User: The target is a WYL domain-containing protein from Ferroplasmaceae.

Target sequence: MIIASISFREGKLEESDSRSSMELEDIKKTLAYAFLYDFTVNVYTDREEYKFLSIMSIKYNDKGNLFFSGVYLHNNLRVRKNFSWREIRNVNVNIEKDPERSIY

Starting minibinder sequence: QPVQALLIDKLVALAKVGGIEESKLVKQLKKDRKQLKKDDSKKQKKKVVKHMLRFLENNAKHFANLIKRKNSKKLEYPVNKIWQAVKLFQ

Co-folded model of the target and the binder:
């Protein structure tokens, strides 16, 4: 099985460049896509990266700021992490690549 | 394909499971799906999101009753996820 990393850019899903910064709308679309299909995401902040998170929720808080709650494995333990959109430089979705199926 | 088109596809599938795919709001969403192929402006996308929210709000009790009757996390989870996703784009 081949795992690809994809994210939205300018309204389209494409192969992700995890080194770049993403616009808020692309972060929202990428998280929503992963959430709807139950794919895991990779999250890249300025300081750390978090691989293979399962999305538990995506919400606006009382002040209108976007955050999401994710769970990942750290040393075989489930760890829950909450992210505000301001912390997220880049996010992409882990998908199983099927040569016969178009993602775009 | 804009994310609103993907959300419509999910809402139409949800309507089929809920037995309400022939409602006026679902017919509007299907028209919106076709229109997005021709017009993907911000204005059209916001209009489509308003239609999606109206569908969810108007059918909230219907889905709540189905979830209780079927005792099904399989229905509750998709309803909650789709609602959260639609709200991201209002």
């Amino acid at each position: 099985m081949i795992i690809a990393s994809i994210s939205f850019r300018e309204g389209k899903l494409e192969e992700s460049d995890s080194r770049s910064s993403m616009e808020l709308e692309d972060i929202k679309k990428t998280l929503a896509y992963a959430f709807l299909y139950d794919f895991t995401v990779n999250v890249y902040t300025d300081r750390e990266e978090y691989k293979f998170l399962s999305i538990m929720s995506i919400k606006y808080n009382d002040k209108g700021n976007l955050f999401f709650s994710g769970v990942y494995l750290h040393n075989n333990l489930r760890v829950r992490k909450n992210f505000s959109w301001r912390e997220i430089r880049n996010v992409n979705v882990n998908i199983e690549k099927d040569p016969e199926r178009s993602i775009y | 394909q804009p994310v609103q088109a993907l959300l419509i596809d999910k809402l139409v599938a949800l309507a089929k499971v809920g037995g309400i795919e022939e409602s006026k709001l679902v017919k509007q969403l299907k028209k919106d799906r076709k229109q997005l192929k021709k017009d993907d402006s911000k204005k059209q996308k916001k209009k489509v999101v308003k239609h999606m929210l109206r569908f969810l709000e108007n059918n909230a009790k219907h889905f709540a009753n189905l979830i209780k009757r079927k005792n099904s996390k399989k229905l509750e989870y998709p309803v909650n996820k789709i609602w959260q996703a639609v709200k991201l784009f209002q």

The structures are computed rather than measured, so every effect on binding is a prediction.

Rate the binder mutation Ala85Tyr for its effect on binding.

Reply: Very harmful, the predictions suggest. Ala85, in binder helix 4, rests against the target's Leu36. With tyrosine there, the binder has no reliable modeled position on the target, perhaps because the ring is too large for the space. The starting sequence remains the working design.

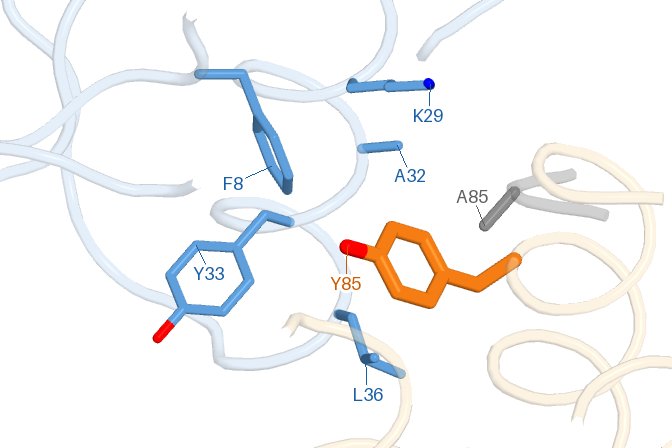
Ala85Tyr, with the old side chain in gray, the new one in orange and target residues, including Ala32, Tyr33 and Leu36, in blue. The close-ups each come from a single predicted structure, whose polar contacts are dashed; the text counts only contacts that most of the models share.

User: Is Arg54Lys a favorable change for binding the target?

Reply: It is predicted to be neutral. Neither arginine nor lysine at this helix 3 position keeps in contact with the target, and the swap preserves the positive charge. Arg54 stays.

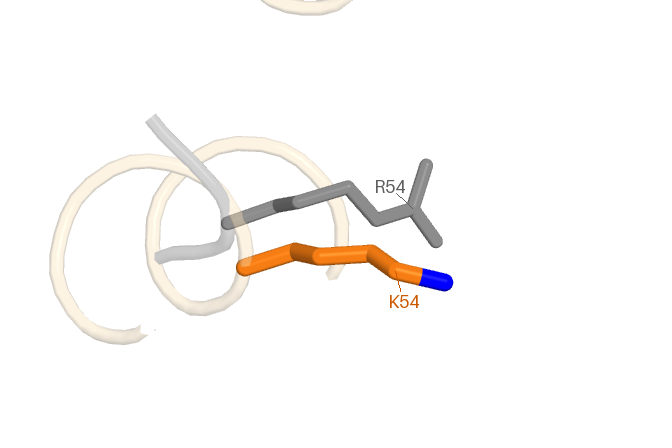
Arg54Lys, with no target residue near enough to draw.

User: True or false: Leu7Ile would boost the binder's affinity.

Reply: True, predicted affinity rises sharply. In helix 1, both leucine and isoleucine lie against the target's Leu36, so the contacts alone do not explain the gain. Isoleucine branches closer to the backbone and may fit that hydrophobic surface better. Leu7Ile enters the working design.

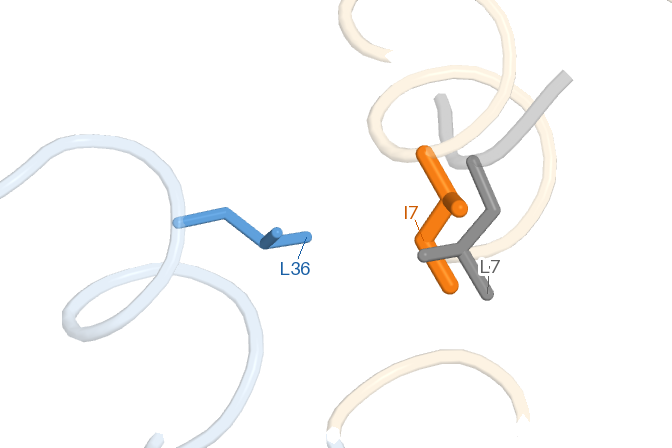
Leu7Ile beside the target's Leu36.

User: Does the Gln1Val mutant retain less affinity than the working design?

Reply: No, it is predicted to hold more. Either residue, in the loop at the binder's N-terminus, only grazes the target's Phe8 and Gly11. Binder Leu6 does gain contact with target Tyr37, so the benefit may be indirect. Gln1Val is carried forward with Leu7Ile.

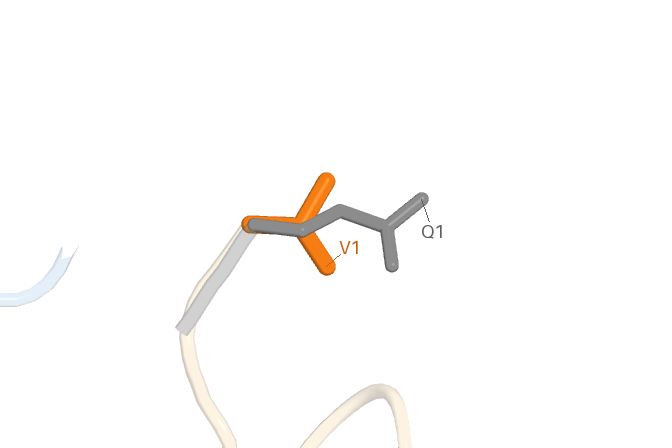
Gln1Val, with no target residue close enough to show.

User: How does Phe89Asp rate as a change to binding?

Reply: Severely harmful, by prediction. Phe89 in helix 4 lies across the target's Lys28, Lys29 and Ala32, whereas the mutant cannot be placed with confidence. The lysines might seem to invite an acid, but their hydrocarbon stems and the alanine probably offer a nonpolar surface that aspartate covers poorly. Phe89 stays.

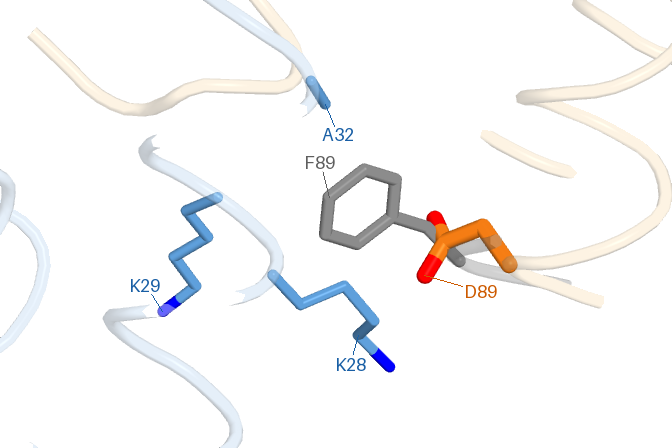
Phe89Asp laid onto the earlier design's pose, with target Lys28, Lys29 and Ala32.

User: Could you say whether Phe89Ile is favorable?

Reply: Neither favorable nor harmful in the predictions. Isoleucine keeps contact with target Lys29 but gives up Lys28 and Ala32. Meanwhile, binder Ile82 meets target Leu36, and binder Leu88 reaches target Ala32 and Leu66 while losing its backbone hydrogen bond to Lys28. The neighbors' added packing may make up for the smaller side chain. The working design keeps phenylalanine.

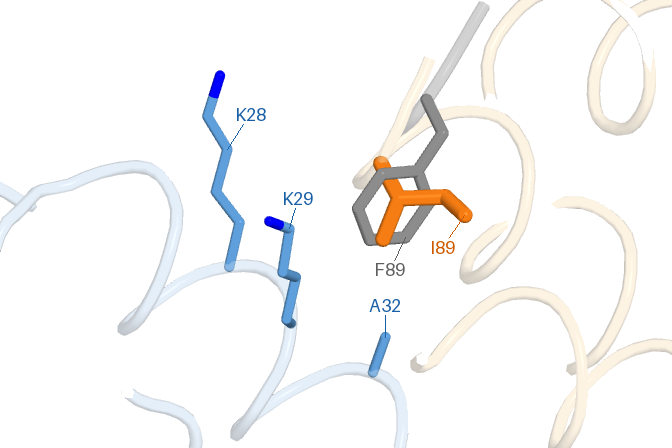
Phe89Ile beside the target's Lys28, Lys29 and Ala32.

User: True or false: Tyr77Lys would raise affinity.

Reply: False; computed affinity stays about level. In the working design, Tyr77 of helix 4 only brushes the target's Asp38 and Ile55. Lysine makes no lasting contact despite the nearby acid, so little seems to be lost or gained. Tyr77 is retained.

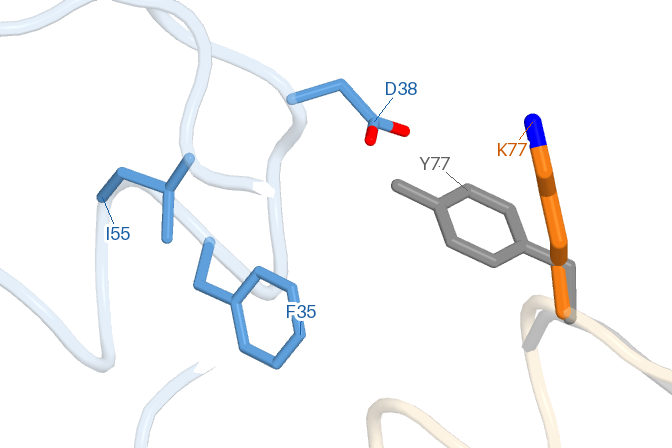
Tyr77Lys with the target's Phe35, Asp38 and Ile55.

User: Does the Leu6Ala mutant have less affinity than the working design?

Reply: Yes, much less is predicted. Leu6 in helix 1 nestles against the target's Tyr33 and Tyr37, and its backbone hydrogen-bonds to Tyr37. Alanine keeps only the packing with Tyr37, and binder Val3 also loses target Phe8. A methyl group is probably too small to cover this aromatic patch. Leu6 stays.

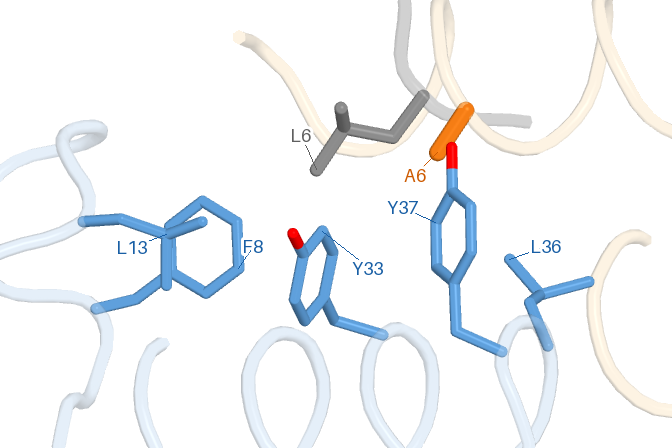
Leu6Ala among the target's Phe8, Leu13, Tyr33, Leu36 and Tyr37.

User: Rate Gln84Glu as a modification to the binder.

Reply: Harmful to binding, the modeling suggests. Gln84 in helix 4 touches the target's Phe35 and hydrogen-bonds to the backbone of its Ile58. Glutamate does both too, so the contacts leave the loss unexplained. One possibility is the cost of partly shielding a charge from water. The mutation is dropped.

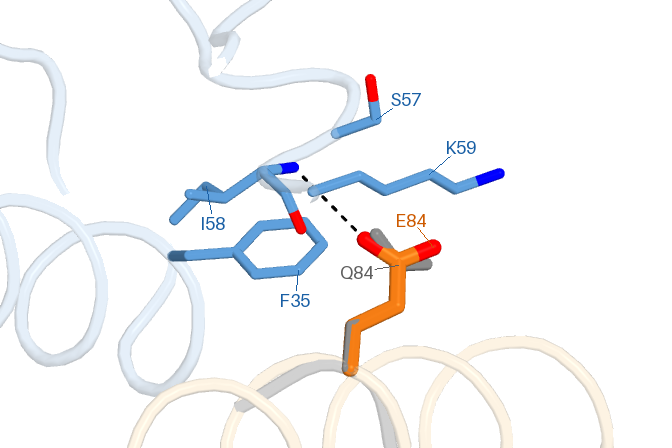
Gln84Glu beside the target's Phe35, Ser57, Ile58 and Lys59.

User: Is Ala85Ile favorable for binding?

Reply: Yes, it is predicted to be favorable. Alanine reaches only the target's Leu36, while isoleucine also meets Phe35, plausibly filling spare hydrophobic space without the bulk of tyrosine. Binder Tyr77 gains packing and a hydrogen bond with target Asp38, and binder Lys81 gains a hydrogen bond to the backbone of target Leu36.

There is some trade in helix 1, where Val3 loses target Phe8 and Lys29, and Leu6 loses its backbone hydrogen bond to target Tyr37. Ala85Ile joins the working design.

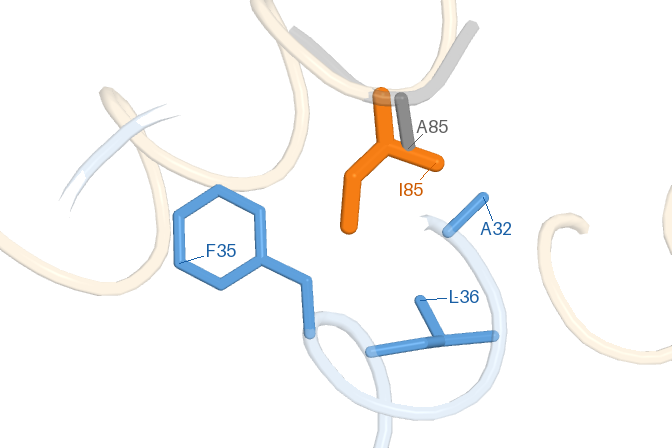
Ala85Ile with the target's Ala32, Phe35 and Leu36.

User: True or false: Lys81Phe would strengthen binding.

Reply: False; predicted affinity falls steeply. Lys81 in helix 4 leans on the target's Phe35, hydrogen-bonds to the backbone of Phe35 and Leu36, and forms a salt bridge with Asp38. Phenylalanine touches target Phe35 and Ile58 but cannot supply those polar links.

The binder also shifts. Its Val1 and Val3 engage target Tyr37, while its Leu6 leaves Tyr33 and its Lys10 leaves Tyr37. This suggests that the lysine helps set the orientation of the whole binder. Lys81 stays.

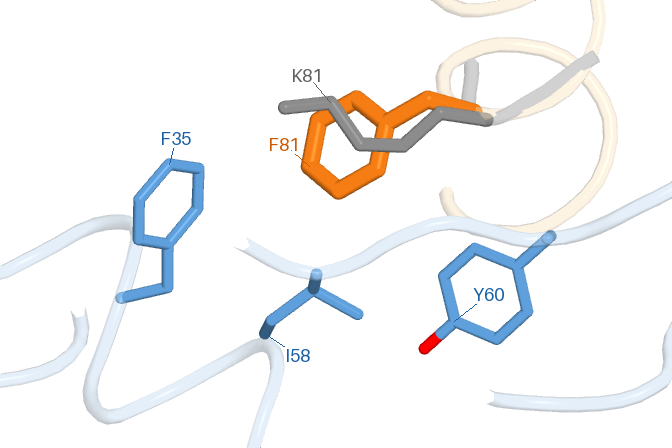
Lys81Phe, with the old binder laid onto the new pose, beside target Phe35, Ile58 and Tyr60.

User: Does the Phe89Glu mutant retain less affinity than the working design?

Reply: Yes, far less, as computed. Glutamate gives up the ring's packing against target Lys28, Lys29 and Ala32, and sits near the target's negatively charged Glu25. Lost packing and repulsion probably both contribute, even though binder Val3 regains target Phe8 and Lys29. Phe89 is kept.

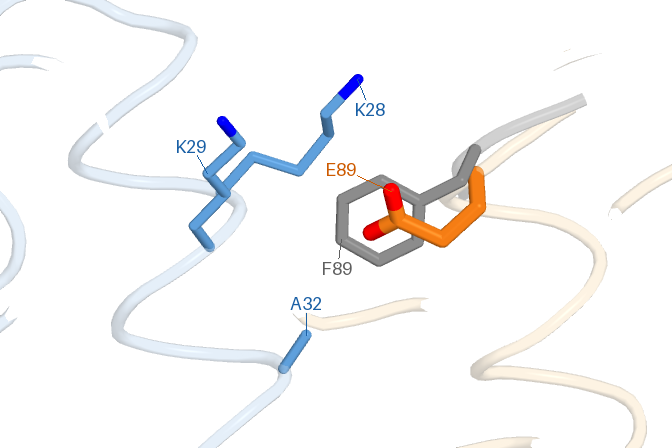
Phe89Glu next to the target's Lys28, Lys29 and Ala32.

User: How would you rate Asn65Lys?

Reply: Neutral, according to the predictions. Neither side chain at this helix 3 position steadily engages the target, so the added charge has no apparent partner there. The working design is unchanged.

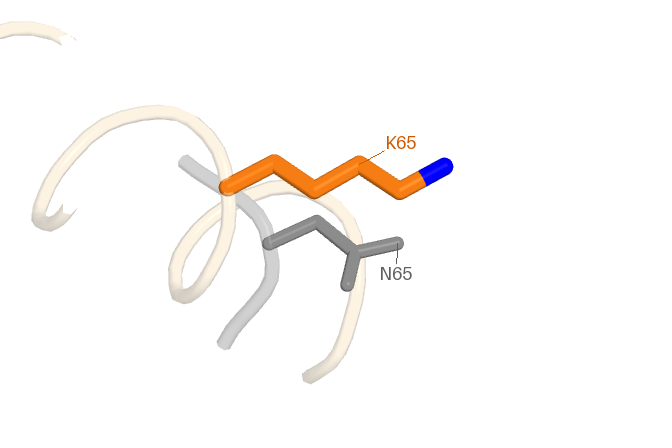
Asn65Lys, with no target residue within drawing distance.

User: Would Leu88Glu be a favorable change?

Reply: No, it is expected to be strongly unfavorable. Leu88 in helix 4 sits among the target's Lys28, Ile58 and Tyr60, with a hydrogen bond from its backbone to Lys28. The mutant yields no dependable bound arrangement, probably because this largely nonpolar site accommodates a carboxylate poorly. Leu88 stays.

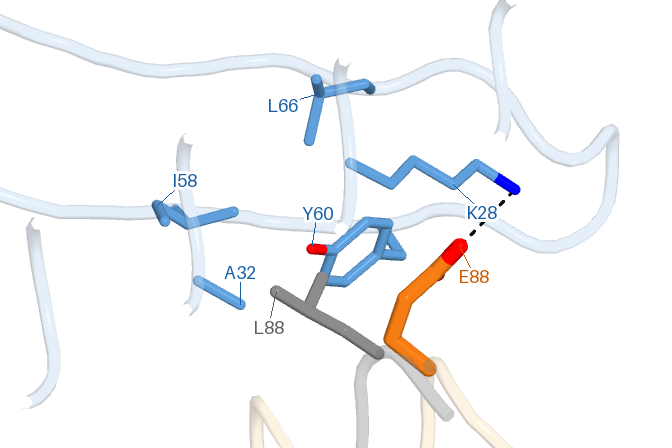
Leu88Glu among the target's Lys28, Ala32, Ile58, Tyr60 and Leu66.

User: True or false: Gln84Ile would increase affinity.

Reply: False; modeled affinity goes down. Gln84 now lies against target Phe35 and Ser57 and still hydrogen-bonds to the Ile58 backbone. Isoleucine touches Phe35 and Ile58, but its side chain cannot make that bond. Binder Tyr77 also loses target Asp38, and binder Lys81 loses its bond to the target's Leu36 backbone. Contacts regained by binder Val3 and Leu6 apparently do not compensate. Glutamine is retained.

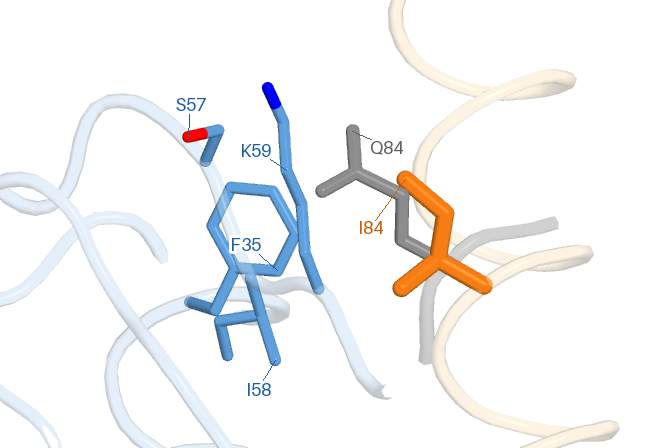
Gln84Ile with the target's Phe35, Ser57, Ile58 and Lys59.

User: Does the Leu88Phe mutant bind less tightly than the working design?

Reply: Yes, much less tightly in the predictions. Like leucine, the ring contacts target Lys28 and Ile58, but it trades packing with Tyr60 for Leu66, and its backbone hydrogen bond moves from Lys28 to Tyr60. Binder Phe89 loses target Lys28, and binder Leu6 loses target Tyr37. Together with Leu88Glu, this suggests that the site selects for shape as well as hydrophobicity. Leucine stays.

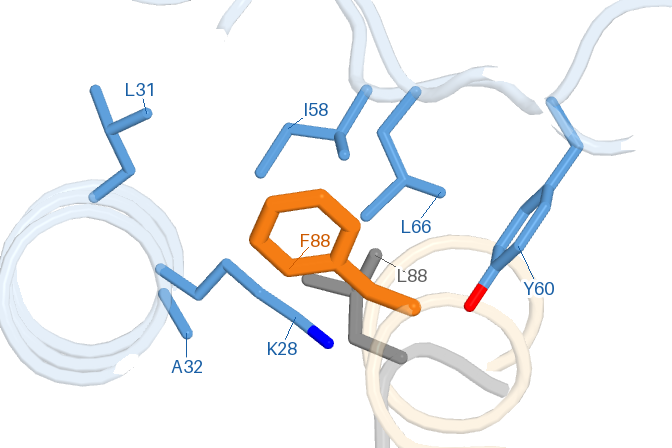
Leu88Phe with target residues including Lys28, Ile58, Tyr60 and Leu66.

User: Rate Ile85Phe for its effect on binding.

Reply: It is predicted to be very harmful. Isoleucine fits against the target's Phe35 and Leu36, but with phenylalanine the binder's placement becomes uncertain. Tyrosine behaves similarly here, which suggests room for a branched aliphatic side chain but not for an aromatic ring. Ile85 remains.

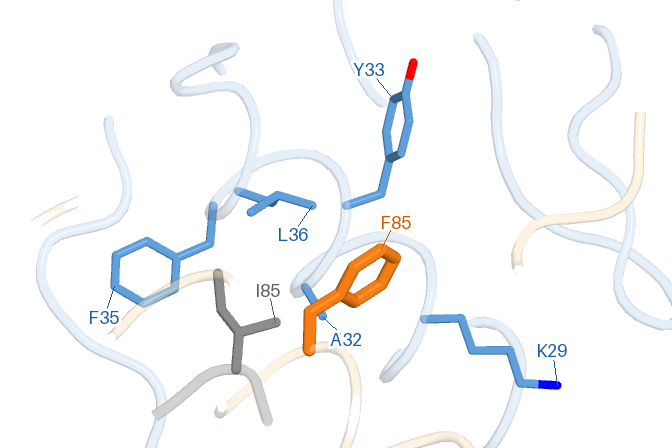
Ile85Phe with target residues including Ala32, Phe35 and Leu36.

User: Is Lys61Asp favorable for binding the target?

Reply: Its computed effect is neutral. Position 61 in helix 3 has no persistent target contact with either residue, which probably explains why even a charge reversal matters so little. Lys61 stays.

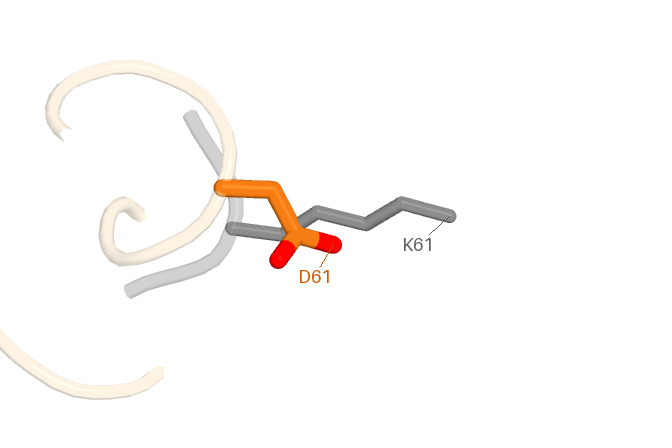
Lys61Asp, with no target residue near enough to appear.

User: True or false: Leu6Phe would boost affinity.

Reply: False; predicted affinity stays roughly level. Phenylalanine keeps leucine's contacts with target Tyr33 and Tyr37 and adds Phe8, Leu13 and Tyr104, while binder Val3 regains target Phe8 and Lys29. The contacts do not explain why this wider footprint brings no gain, though leucine may already cover the part that matters. The working design keeps Leu6.

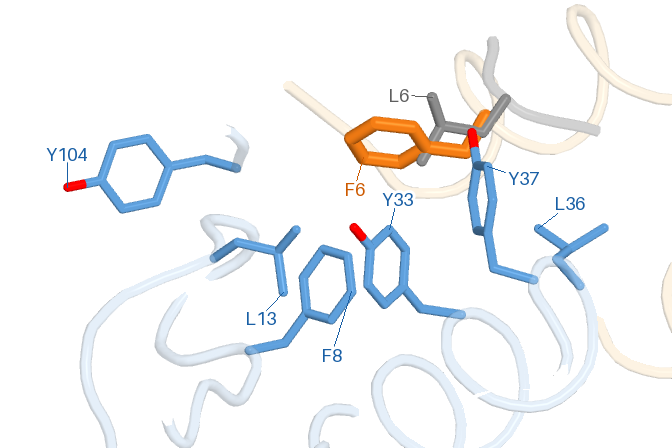
Leu6Phe with target residues including Phe8, Leu13, Tyr33, Tyr37 and Tyr104.

User: Which design ranks best overall?

Reply: The one carrying Gln1Val/Leu7Ile/Ala85Ile. It is predicted to bind far better than the starting design, and its interface is modeled with confidence.

Its sequence is: VPVQALIIDKLVALAKVGGIEESKLVKQLKKDRKQLKKDDSKKQKKKVVKHMLRFLENNAKHFANLIKRKNSKKLEYPVNKIWQIVKLFQ

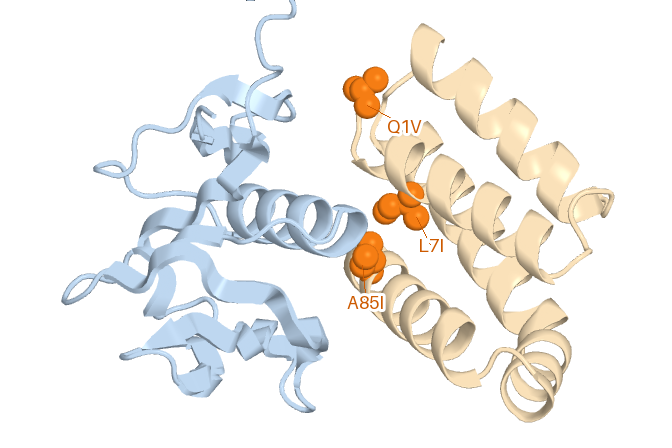
The whole final complex, with the target in pale blue, the binder in pale orange and the Gln1Val/Leu7Ile/Ala85Ile side chains as orange spheres.

User: What does this target want from a binder?

Reply: The predictions favor hydrophobic side chains of suitable size on binder helices 1 and 4, covering the target's helical surface from Lys28 to Tyr37 and the strand around Ile58 and Tyr60. On the binder, position 85 does best with isoleucine and position 88 with leucine. Position 89 accepts phenylalanine or isoleucine, and position 6 leucine or phenylalanine. Ile7 and Val1 are also favored, for less evident reasons.

They also favor particular polar residues in helix 4: Lys81 for the target's Asp38 and the backbone of Phe35 and Leu36, and an uncharged, hydrogen-bonding Gln84 for the target's Ile58 backbone.

The binder changes to avoid, on these predictions, are aromatic rings at 81, 85 and 88, acids at 84, 88 and 89, isoleucine at 84 and alanine at 6. The mutations at 54, 61, 65 and 77 make little difference, and extra contacts alone do not ensure better predicted binding.